Researcher: The target is a dinitrogenase iron-molybdenum cofactor biosynthesis domain-containing protein from Thermotogae.

Target sequence: MKLAIPSQGRDLESLSNDRFARAELFVIYDLDNDEIVEVVENNASEAHGMGPKVSQMLAEKGVNVLILESVGKNAFEVLNAAGIEVYLTKKDKLSNIIENYKNGKLEKVEHATH

Starting minibinder: DERMEFFVELVREYAFPIAKYTPQEVKDAIRQAVLEGRLDLDDVKFFVLILKKQAIRNGVSEEKRKGFDKAFAEIIKEAEEYHARQQ

Predicted starting complex, target first:
Amino acid sequence: MKLAIPSQGRDLESLSNDRFARAELFVIYDLDNDEIVEVVENNASEAHGMGPKVSQMLAEKGVNVLILESVGKNAFEVLNAAGIEVYLTKKDKLSNIIENYKNGKLEKVEHATH
Amino acid sequence: DERMEFFVELVREYAFPIAKYTPQEVKDAIRQAVLEGRLDLDDVKFFVLILKKQAIRNGVSEEKRKGFDKAFAEIIKEAEEYHARQQ
Repeated sequence: MKLAIPSQGRDLESLSNDRFARAELFVIYDLDNDEIVEVVENNASEAHGMGPKVSQMLAEKGVNVLILESVGKNAFEVLNAAGIEVYLTKKDKLSNIIENYKNGKLEKVEHATH
Repeated sequence: DERMEFFVELVREYAFPIAKYTPQEVKDAIRQAVLEGRLDLDDVKFFVLILKKQAIRNGVSEEKRKGFDKAFAEIIKEAEEYHARQQ
């Protein structure tokens, strides 16, 4: 099972990023092996405006769960339609976010809220 | 973005309620959107991914899903050929 977290850096001590579609990096984490399997660079100058293109990238990489600070209505609908679950976090280290997810401490988005 | 809004409208109209459509009806809708310049090839591929996931979520029978998968492969090929002719 793969998680994606928009990130300010490449390692688990990095802080998460509050910008979904314009985040420069996404860290993809494999829960089964407990390791980062990819760090995806999102070129901001080529970033398409909204979540459809980022959502497509995540789906193509087999991401099951996206964890971020907030999500827009259209982005959530596309993620949900693509079978990607969305959870909310406060800005934190990636290691803490992953631990909180494993322990069921993060709120799952069930409906578009932002 | 007008393309994002159009894409979301297609998802609402066809993907979430996919069980009520035939494979041909969905194929025709995608073809029309491609011909109008509203979906590029990447959009078509992503929309097909979504349609497949929603067909499973909605409990569409395995037999009908095979019909959809054939139609999806065909419309992706059509979109590829259409894009090539526009070059």

Modeller: All structures and binding outcomes here are computed predictions, not measurements.

Researcher: What does Phe16Tyr do in the binder's first helix?

Modeller: Predicted binding is essentially unchanged, so the change is not kept. The ring still rests on target Ala81, and the added hydroxyl hydrogen bonds to target Asn80 and the backbone of Glu77. Those bonds may only repay the cost of displacing water.

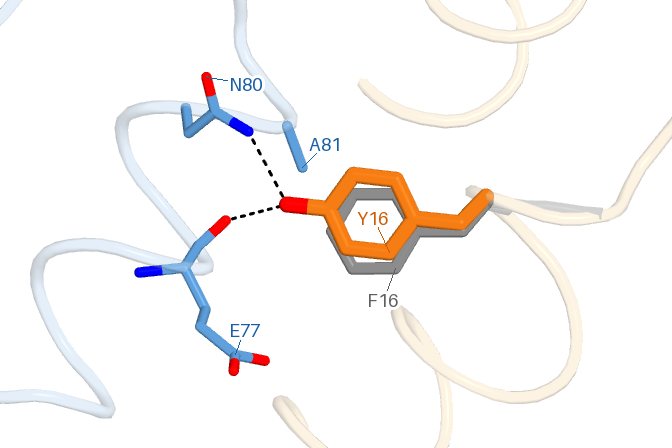
Phe16Tyr, with the old side chain gray, the new one orange, and target Glu77, Asn80 and Ala81 blue. Each close-up shows one of several predicted models, with close polar atoms joined by dashes; a bond that most other predictions lack is treated as absent in the text.

Researcher: And Phe7Tyr, in the same helix?

Modeller: This mutant is a poorer predicted binder than the start. Binder Phe7 lies against target Val78, whereas tyrosine meets target Pro52 instead. The hydroxyl may suit that nonpolar spot poorly and shift the ring.

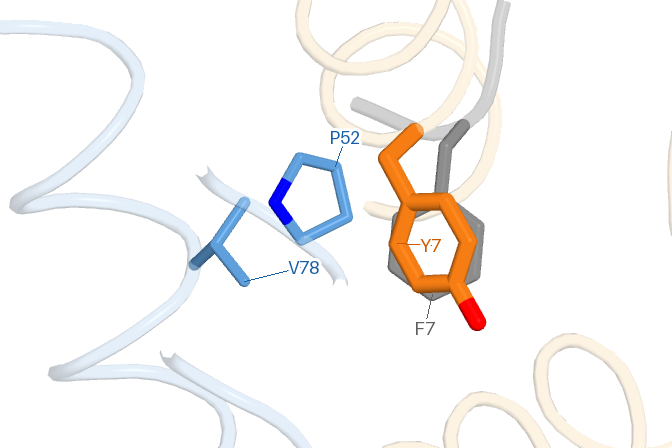
Phe7Tyr beside target Pro52 and Val78.

Researcher: How does Arg12Met/Ile50Val/Arg57Met fare?

Modeller: Predicted affinity decreases. The methionines give up binder Arg12's salt bridge to target Glu77 and binder Arg57's hydrogen bonds to target Asn80. Valine, in the third helix, still covers target Ala81 and Ala82. The lost polar contacts are a plausible cause, but none of the changes is isolated.

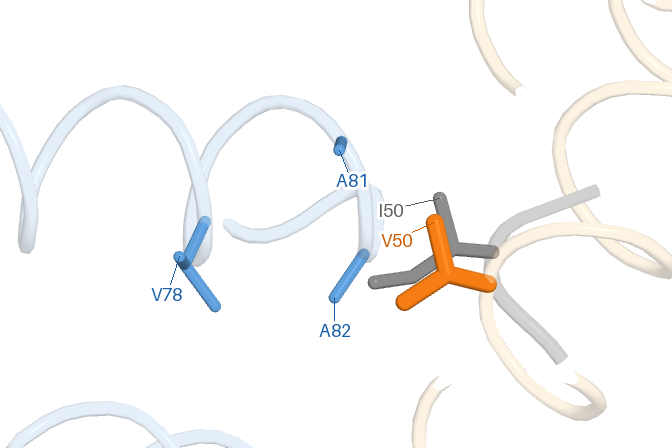
Ile50Val with target Val78, Ala81 and Ala82.

Researcher: What about Asp40Tyr/Phe46His/Ile50Gly?

Modeller: Predicted binding is greatly reduced, and no reliable bound arrangement emerges. Originally, the binder's loop residue Asp40 pairs with target Lys53, while binder Phe46 and Ile50 together cover target Ser55, Gln56, Val78, Ala81 and Ala82. Histidine is more polar, and glycine removes a side chain and can loosen a helix, so several losses probably combine.

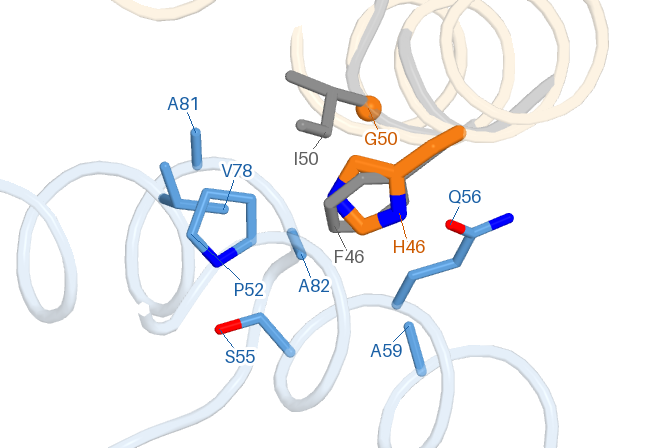
Phe46His and Ile50Gly overlaid on the earlier pose, near target Gln56, Val78, Ala81 and Ala82.

Researcher: What happens with Phe46Tyr alone?

Modeller: It is predicted to bind far more weakly. Phenylalanine reaches from the binder's third helix to target Ser55, Gln56, Val78 and Ala82, but with tyrosine the binder cannot be placed with any certainty. I infer a snug site with no room or bonding partner for a hydroxyl.

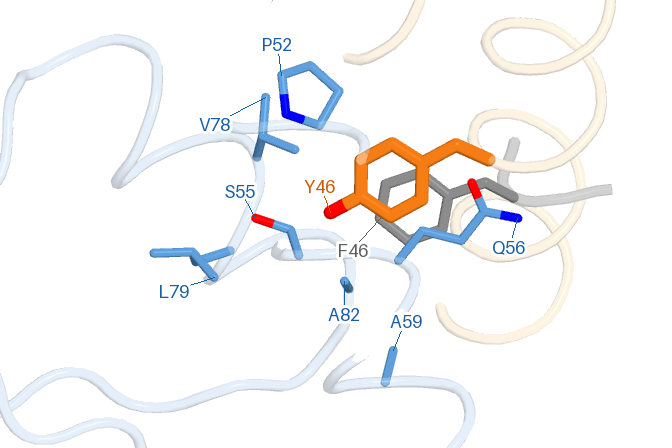
Phe46Tyr among target Ser55, Gln56, Val78, Leu79 and Ala82.

Researcher: And Asp42Tyr/Leu49Tyr/Ile50Arg, all in that helix?

Modeller: The calculation strongly disfavors it. In the start, binder Asp42 makes a backbone hydrogen bond to target Gln56, binder Leu49 touches target Ala59, and binder Ile50 covers two target alanines. The mutant has no dependable pose to inspect, though a charge over those alanines or crowding by the tyrosines could be responsible.

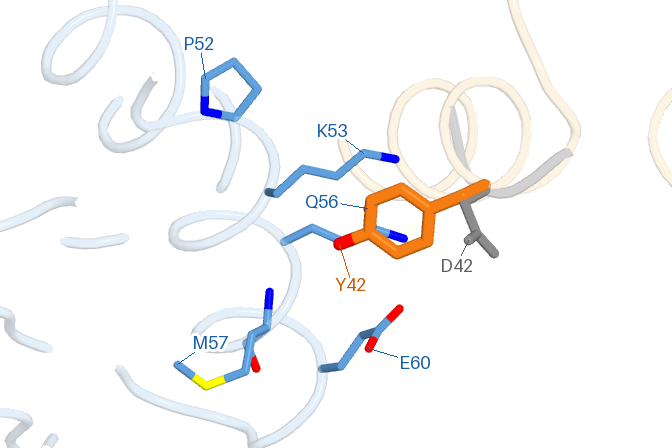
Asp42Tyr superimposed on the earlier pose, near target Lys53, Gln56 and Glu60.

Researcher: How does Met4Tyr/Asp42Tyr/Phe46Leu compare?

Modeller: Predicted binding is reduced. In the binder's first helix, Tyr4 extends methionine's contacts with target Pro52 and Asn74 to Gly51, Ala75 and Val78, hydrogen bonding to the Ala75 backbone. However, binder Tyr42 trades the bond to target Gln56 for contact with target Lys53, and binder Leu46 misses target Val78 and Ala82. Those losses may outweigh the gains.

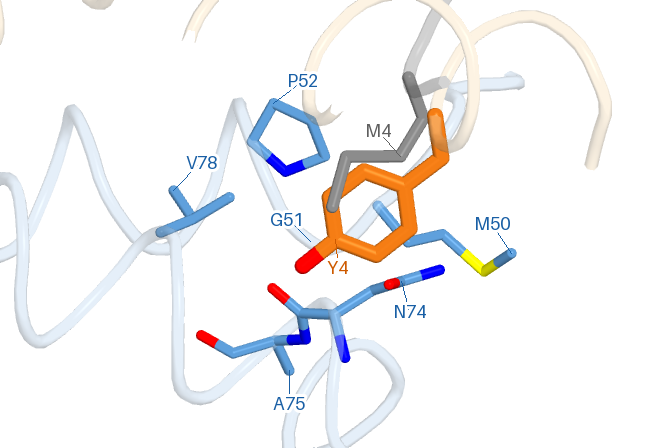
Met4Tyr with target Gly51, Pro52, Asn74, Ala75 and Val78.

Researcher: What does Asp42Glu do?

Modeller: Predicted affinity stays about level, leaving the start as the best design so far. The backbone bond to target Gln56 persists, and the longer side chain adds another to that residue. It also approaches the negative target Glu60, which may cancel the benefit.

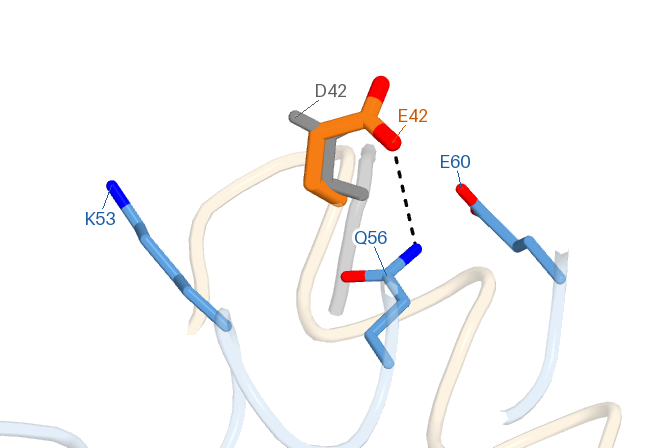
Asp42Glu near target Lys53, Gln56 and Glu60.

Researcher: And Lys53Val, in the binder's third helix?

Modeller: The calculation has no real preference. Both side chains lean on target Ala82, suggesting that this contact uses lysine's hydrocarbon stem more than its charge.

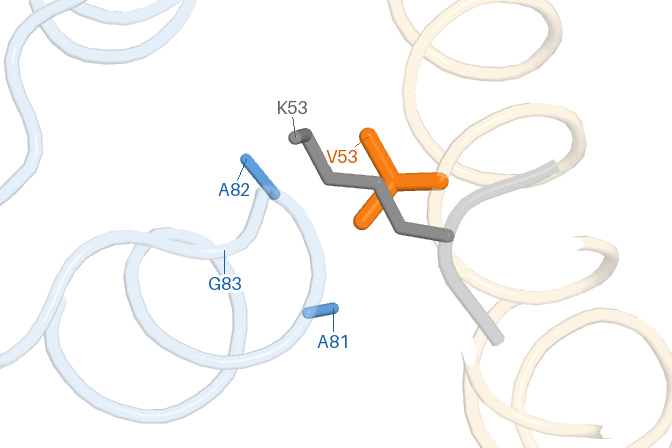
Binder Lys53Val beside target Ala81, Ala82 and Gly83.

Researcher: What about Asp43Glu, earlier in that helix?

Modeller: Predicted binding is improved, and this becomes the best design so far. Aspartate forms a salt bridge with target Lys53, while glutamate lies against target Pro52 instead. Its extra methylene may suit the proline ring, a contact that could be worth more than an ion pair competing with water.

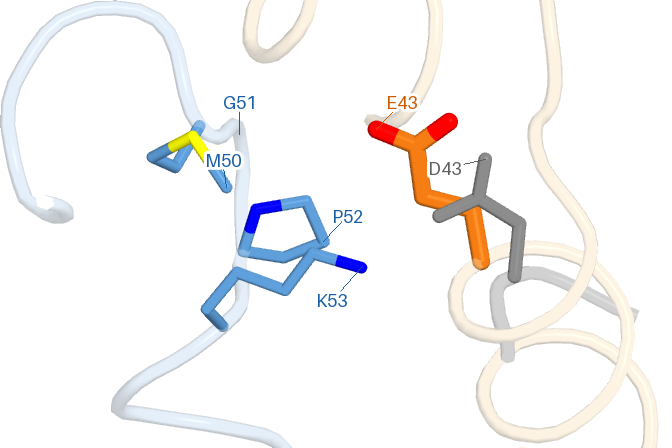
Asp43Glu with target Pro52 and Lys53.

Researcher: Building on that, how does Val8Leu/Glu43Tyr/Ile50Thr fare?

Modeller: It is a poorer predicted binder. Binder Leu8 reaches beyond target Asn74 to Glu77 and Val78, and new bonds to target Asn80 appear elsewhere. But binder Tyr43 only grazes target Pro52, binder Thr50 loses target Ala82, and binder Phe7 leaves target Pro52 and Val78. The rearrangement seems to sacrifice useful nonpolar packing.

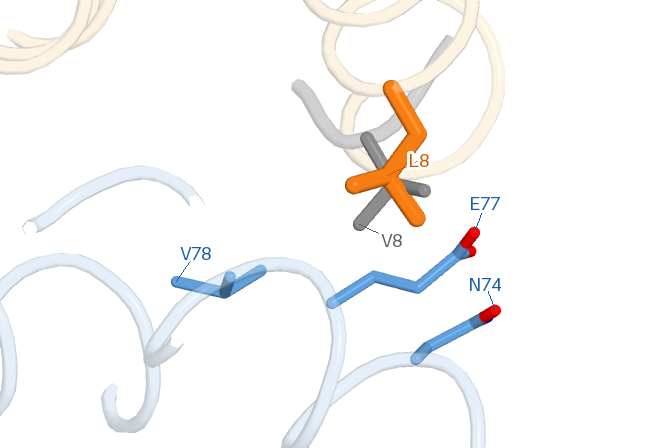
Val8Leu facing target Asn74, Glu77 and Val78.

Researcher: And Asp1Thr/Val8Asn/Phe16Thr?

Modeller: Predicted affinity decreases. Binder Asn8 keeps valine's contact with target Asn74 and adds hydrogen bonds to it and to target Glu77. The threonines, though, lose binder Asp1's contact with target Gly49 and binder Phe16's with target Ala81, and packing on target Gly51 and Pro52 thins. The new bonds apparently cannot compensate.

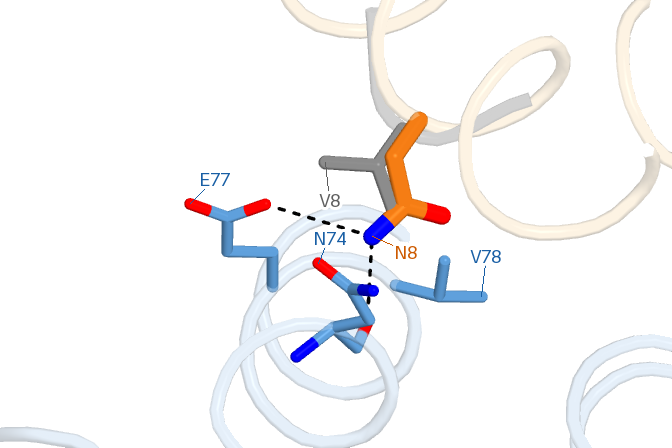
Val8Asn beside target Asn74, Glu77 and Val78.

Researcher: What comes of Met4Tyr/Ile50Ala/Lys53Leu?

Modeller: Predicted binding is sharply reduced, and the binder's placement becomes uncertain. Beforehand, binder Met4 touches target Gly51 and Pro52, while binder Ile50 and Lys53 share target Ala82. Alanine may leave that patch underfilled, although the other changes could contribute.

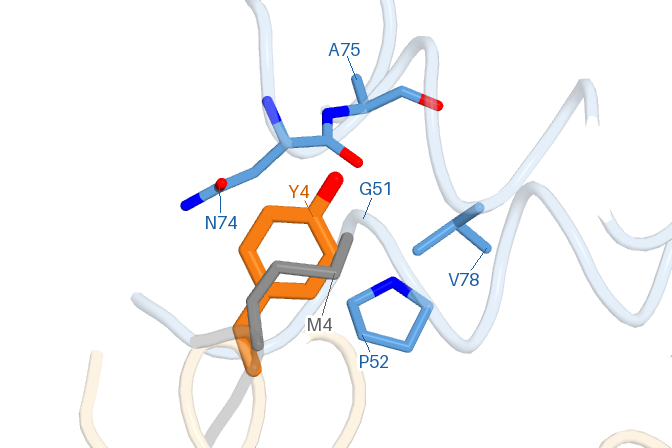
Met4Tyr near target Gly51, Pro52 and Asn74.

Researcher: How about Val8Asn/Lys53His/Gln54Glu?

Modeller: This is a much poorer predicted binder. Binder Asn8 adds a bond to the target's Asn74 backbone. Binder Glu54 loses glutamine's hydrogen bond to the target's Ala81 backbone, though binder His53 gains one and spreads over target Ala81 to Gly83. A carboxylate near a backbone carbonyl could be costly, but the contacts don't explain so large a drop.

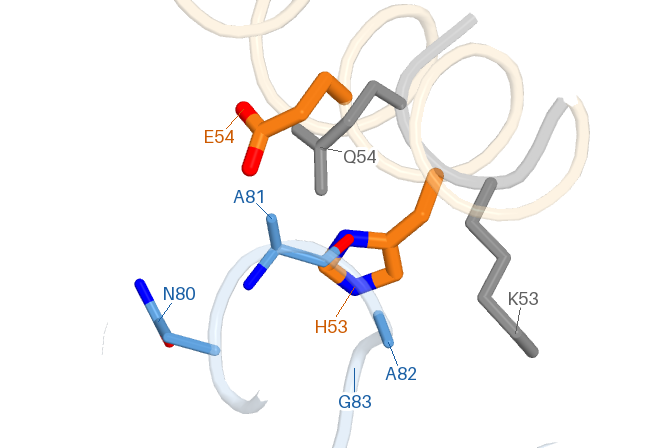
Binder Lys53His and Gln54Glu with target Asn80, Ala81, Ala82 and Gly83.

Researcher: And Ala33Ser/Asp42Glu/Gln54Asn?

Modeller: Predicted binding is about the same, so the Asp43Glu mutant remains the best design so far. Position 33, in the binder's second helix, has no lasting target contact either way. Binder Glu42 retains the backbone bond to target Gln56, and binder Asn54, an amide like glutamine, still bonds to the target's Ala81 backbone.

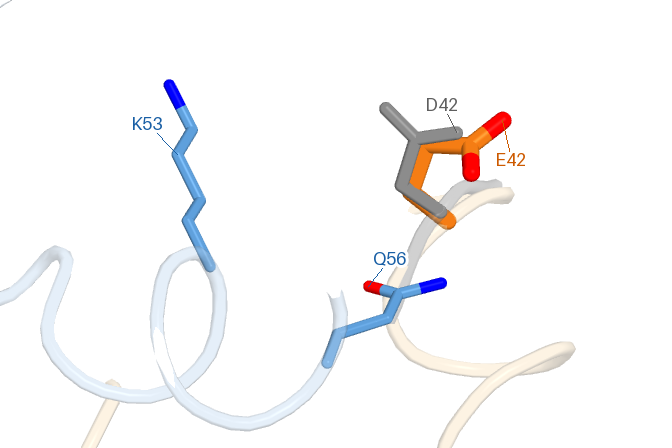
Asp42Glu beside target Lys53 and Gln56.

Researcher: What does Leu49Phe do?

Modeller: Predicted affinity hardly moves, and the change is set aside. Binder Leu49 now touches target Ala82, and phenylalanine reaches target Ala59 as well. Extra nonpolar surface here seems to add little.

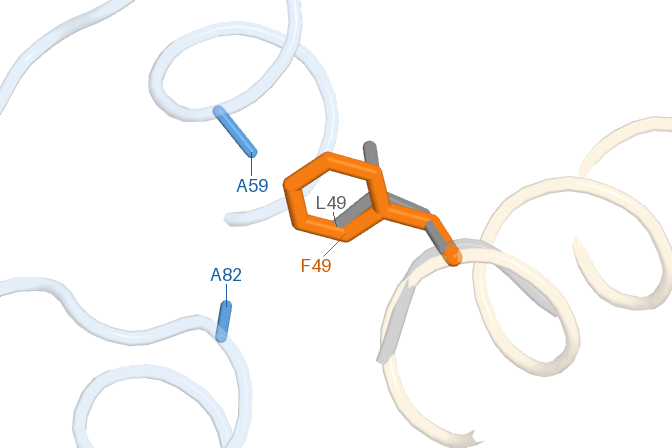
Leu49Phe with target Ala59 and Ala82.

Researcher: How does Val8Ala/Asp42Glu/Gln54Asn fare?

Modeller: It is predicted to bind more tightly, and all three changes carry forward. Binder Ala8 still touches target Asn74, and the bonds to target Gln56 and Ala81 persist. Binder Arg12 and Phe16 now settle against target Glu77, and binder Met4 against target Ala75. Alanine is small and favors helices, so it may let the first helix sit closer. The other two changes are neutral alongside Ala33Ser, which points toward Val8Ala without strictly isolating it.

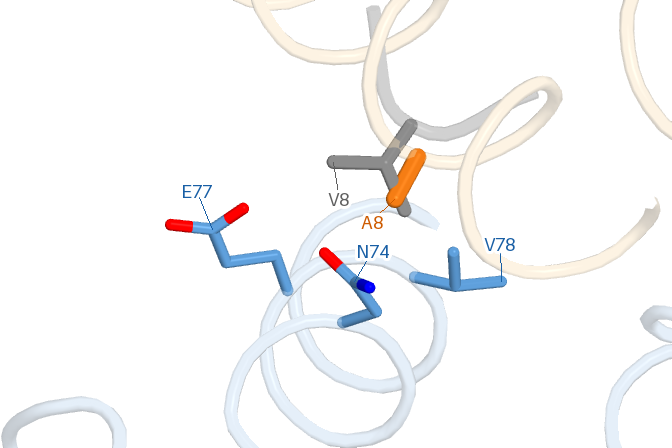
Val8Ala facing target Asn74, Glu77 and Val78.

Researcher: What if Glu42Asp restores the aspartate?

Modeller: Predicted binding is effectively unchanged, so glutamate stays. Aspartate avoids target Glu60 and forms a salt bridge with target Lys53, to no evident advantage. Both residues keep the backbone bond to target Gln56, which may matter more than side-chain length.

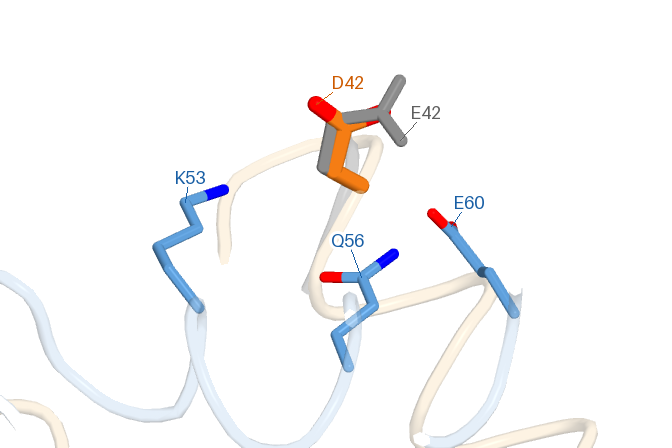
Glu42Asp near target Lys53, Gln56 and Glu60.

Researcher: And Val11Gln/Glu42Ser/Phe46Gln?

Modeller: Predicted affinity decreases steeply, with no trustworthy complex to examine. Before the changes, binder Val11 only brushes the target and binder Glu42 bonds through its backbone, whereas binder Phe46 spans target Pro52, Ser55, Gln56, Val78 and Ala82. Replacing that ring with a polar amide is the likeliest cause, though it is not separated from the others.

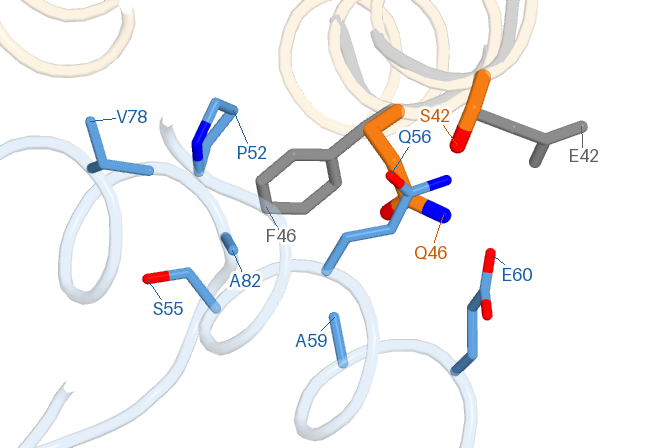
Phe46Gln and Glu42Ser overlaid on the earlier pose, near target Pro52, Gln56, Glu60, Val78 and Ala82.

Researcher: Which design is best overall?

Modeller: The one carrying Val8Ala/Asp42Glu/Asp43Glu/Gln54Asn. It is a far better predicted binder than the start, with a confidently modelled interface.

Its sequence is: DERMEFFAELVREYAFPIAKYTPQEVKDAIRQAVLEGRLDLEEVKFFVLILKKNAIRNGVSEEKRKGFDKAFAEIIKEAEEYHARQQ

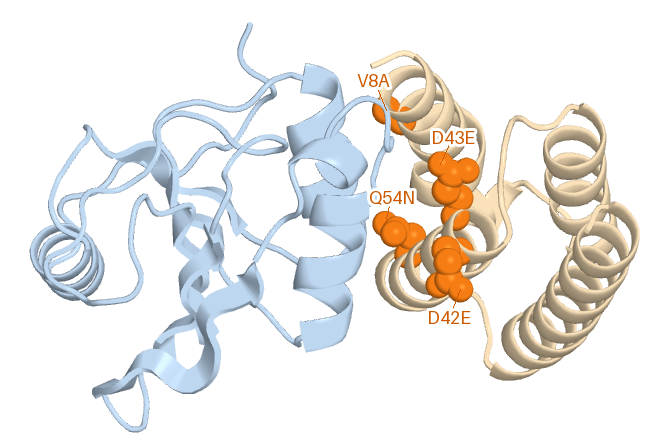
The whole final complex, with the target pale blue, the binder pale orange and side chains that differ from the start as orange spheres.

Researcher: What does this target want from a binder?

Modeller: The predictions favor two helices laying closely fitted nonpolar side chains over target Pro52, Val78, Ala81 and Ala82. On the binder, that means phenylalanine at 46 and 7, where even an added hydroxyl is disfavored, and probably isoleucine at 50, whose replacements all come in poorer mutants with other changes. Binder Met4 and an aromatic ring at 16 extend that surface.

Around it, the calculation favors a binder with glutamate at 43 against target Pro52 and, apparently, a small alanine at 8. It accepts either acid at 42 and either amide at 54, while 49 and 53 tolerate some nonpolar substitution. Binder Arg12 and Arg57 supply polar links to target Glu77 and Asn80.

The predictions argue against making binder position 46 smaller or more polar and, less certainly, against shrinking or charging 50 or putting an acid at 54. Extra hydrogen bonds alone do not reliably improve predicted binding.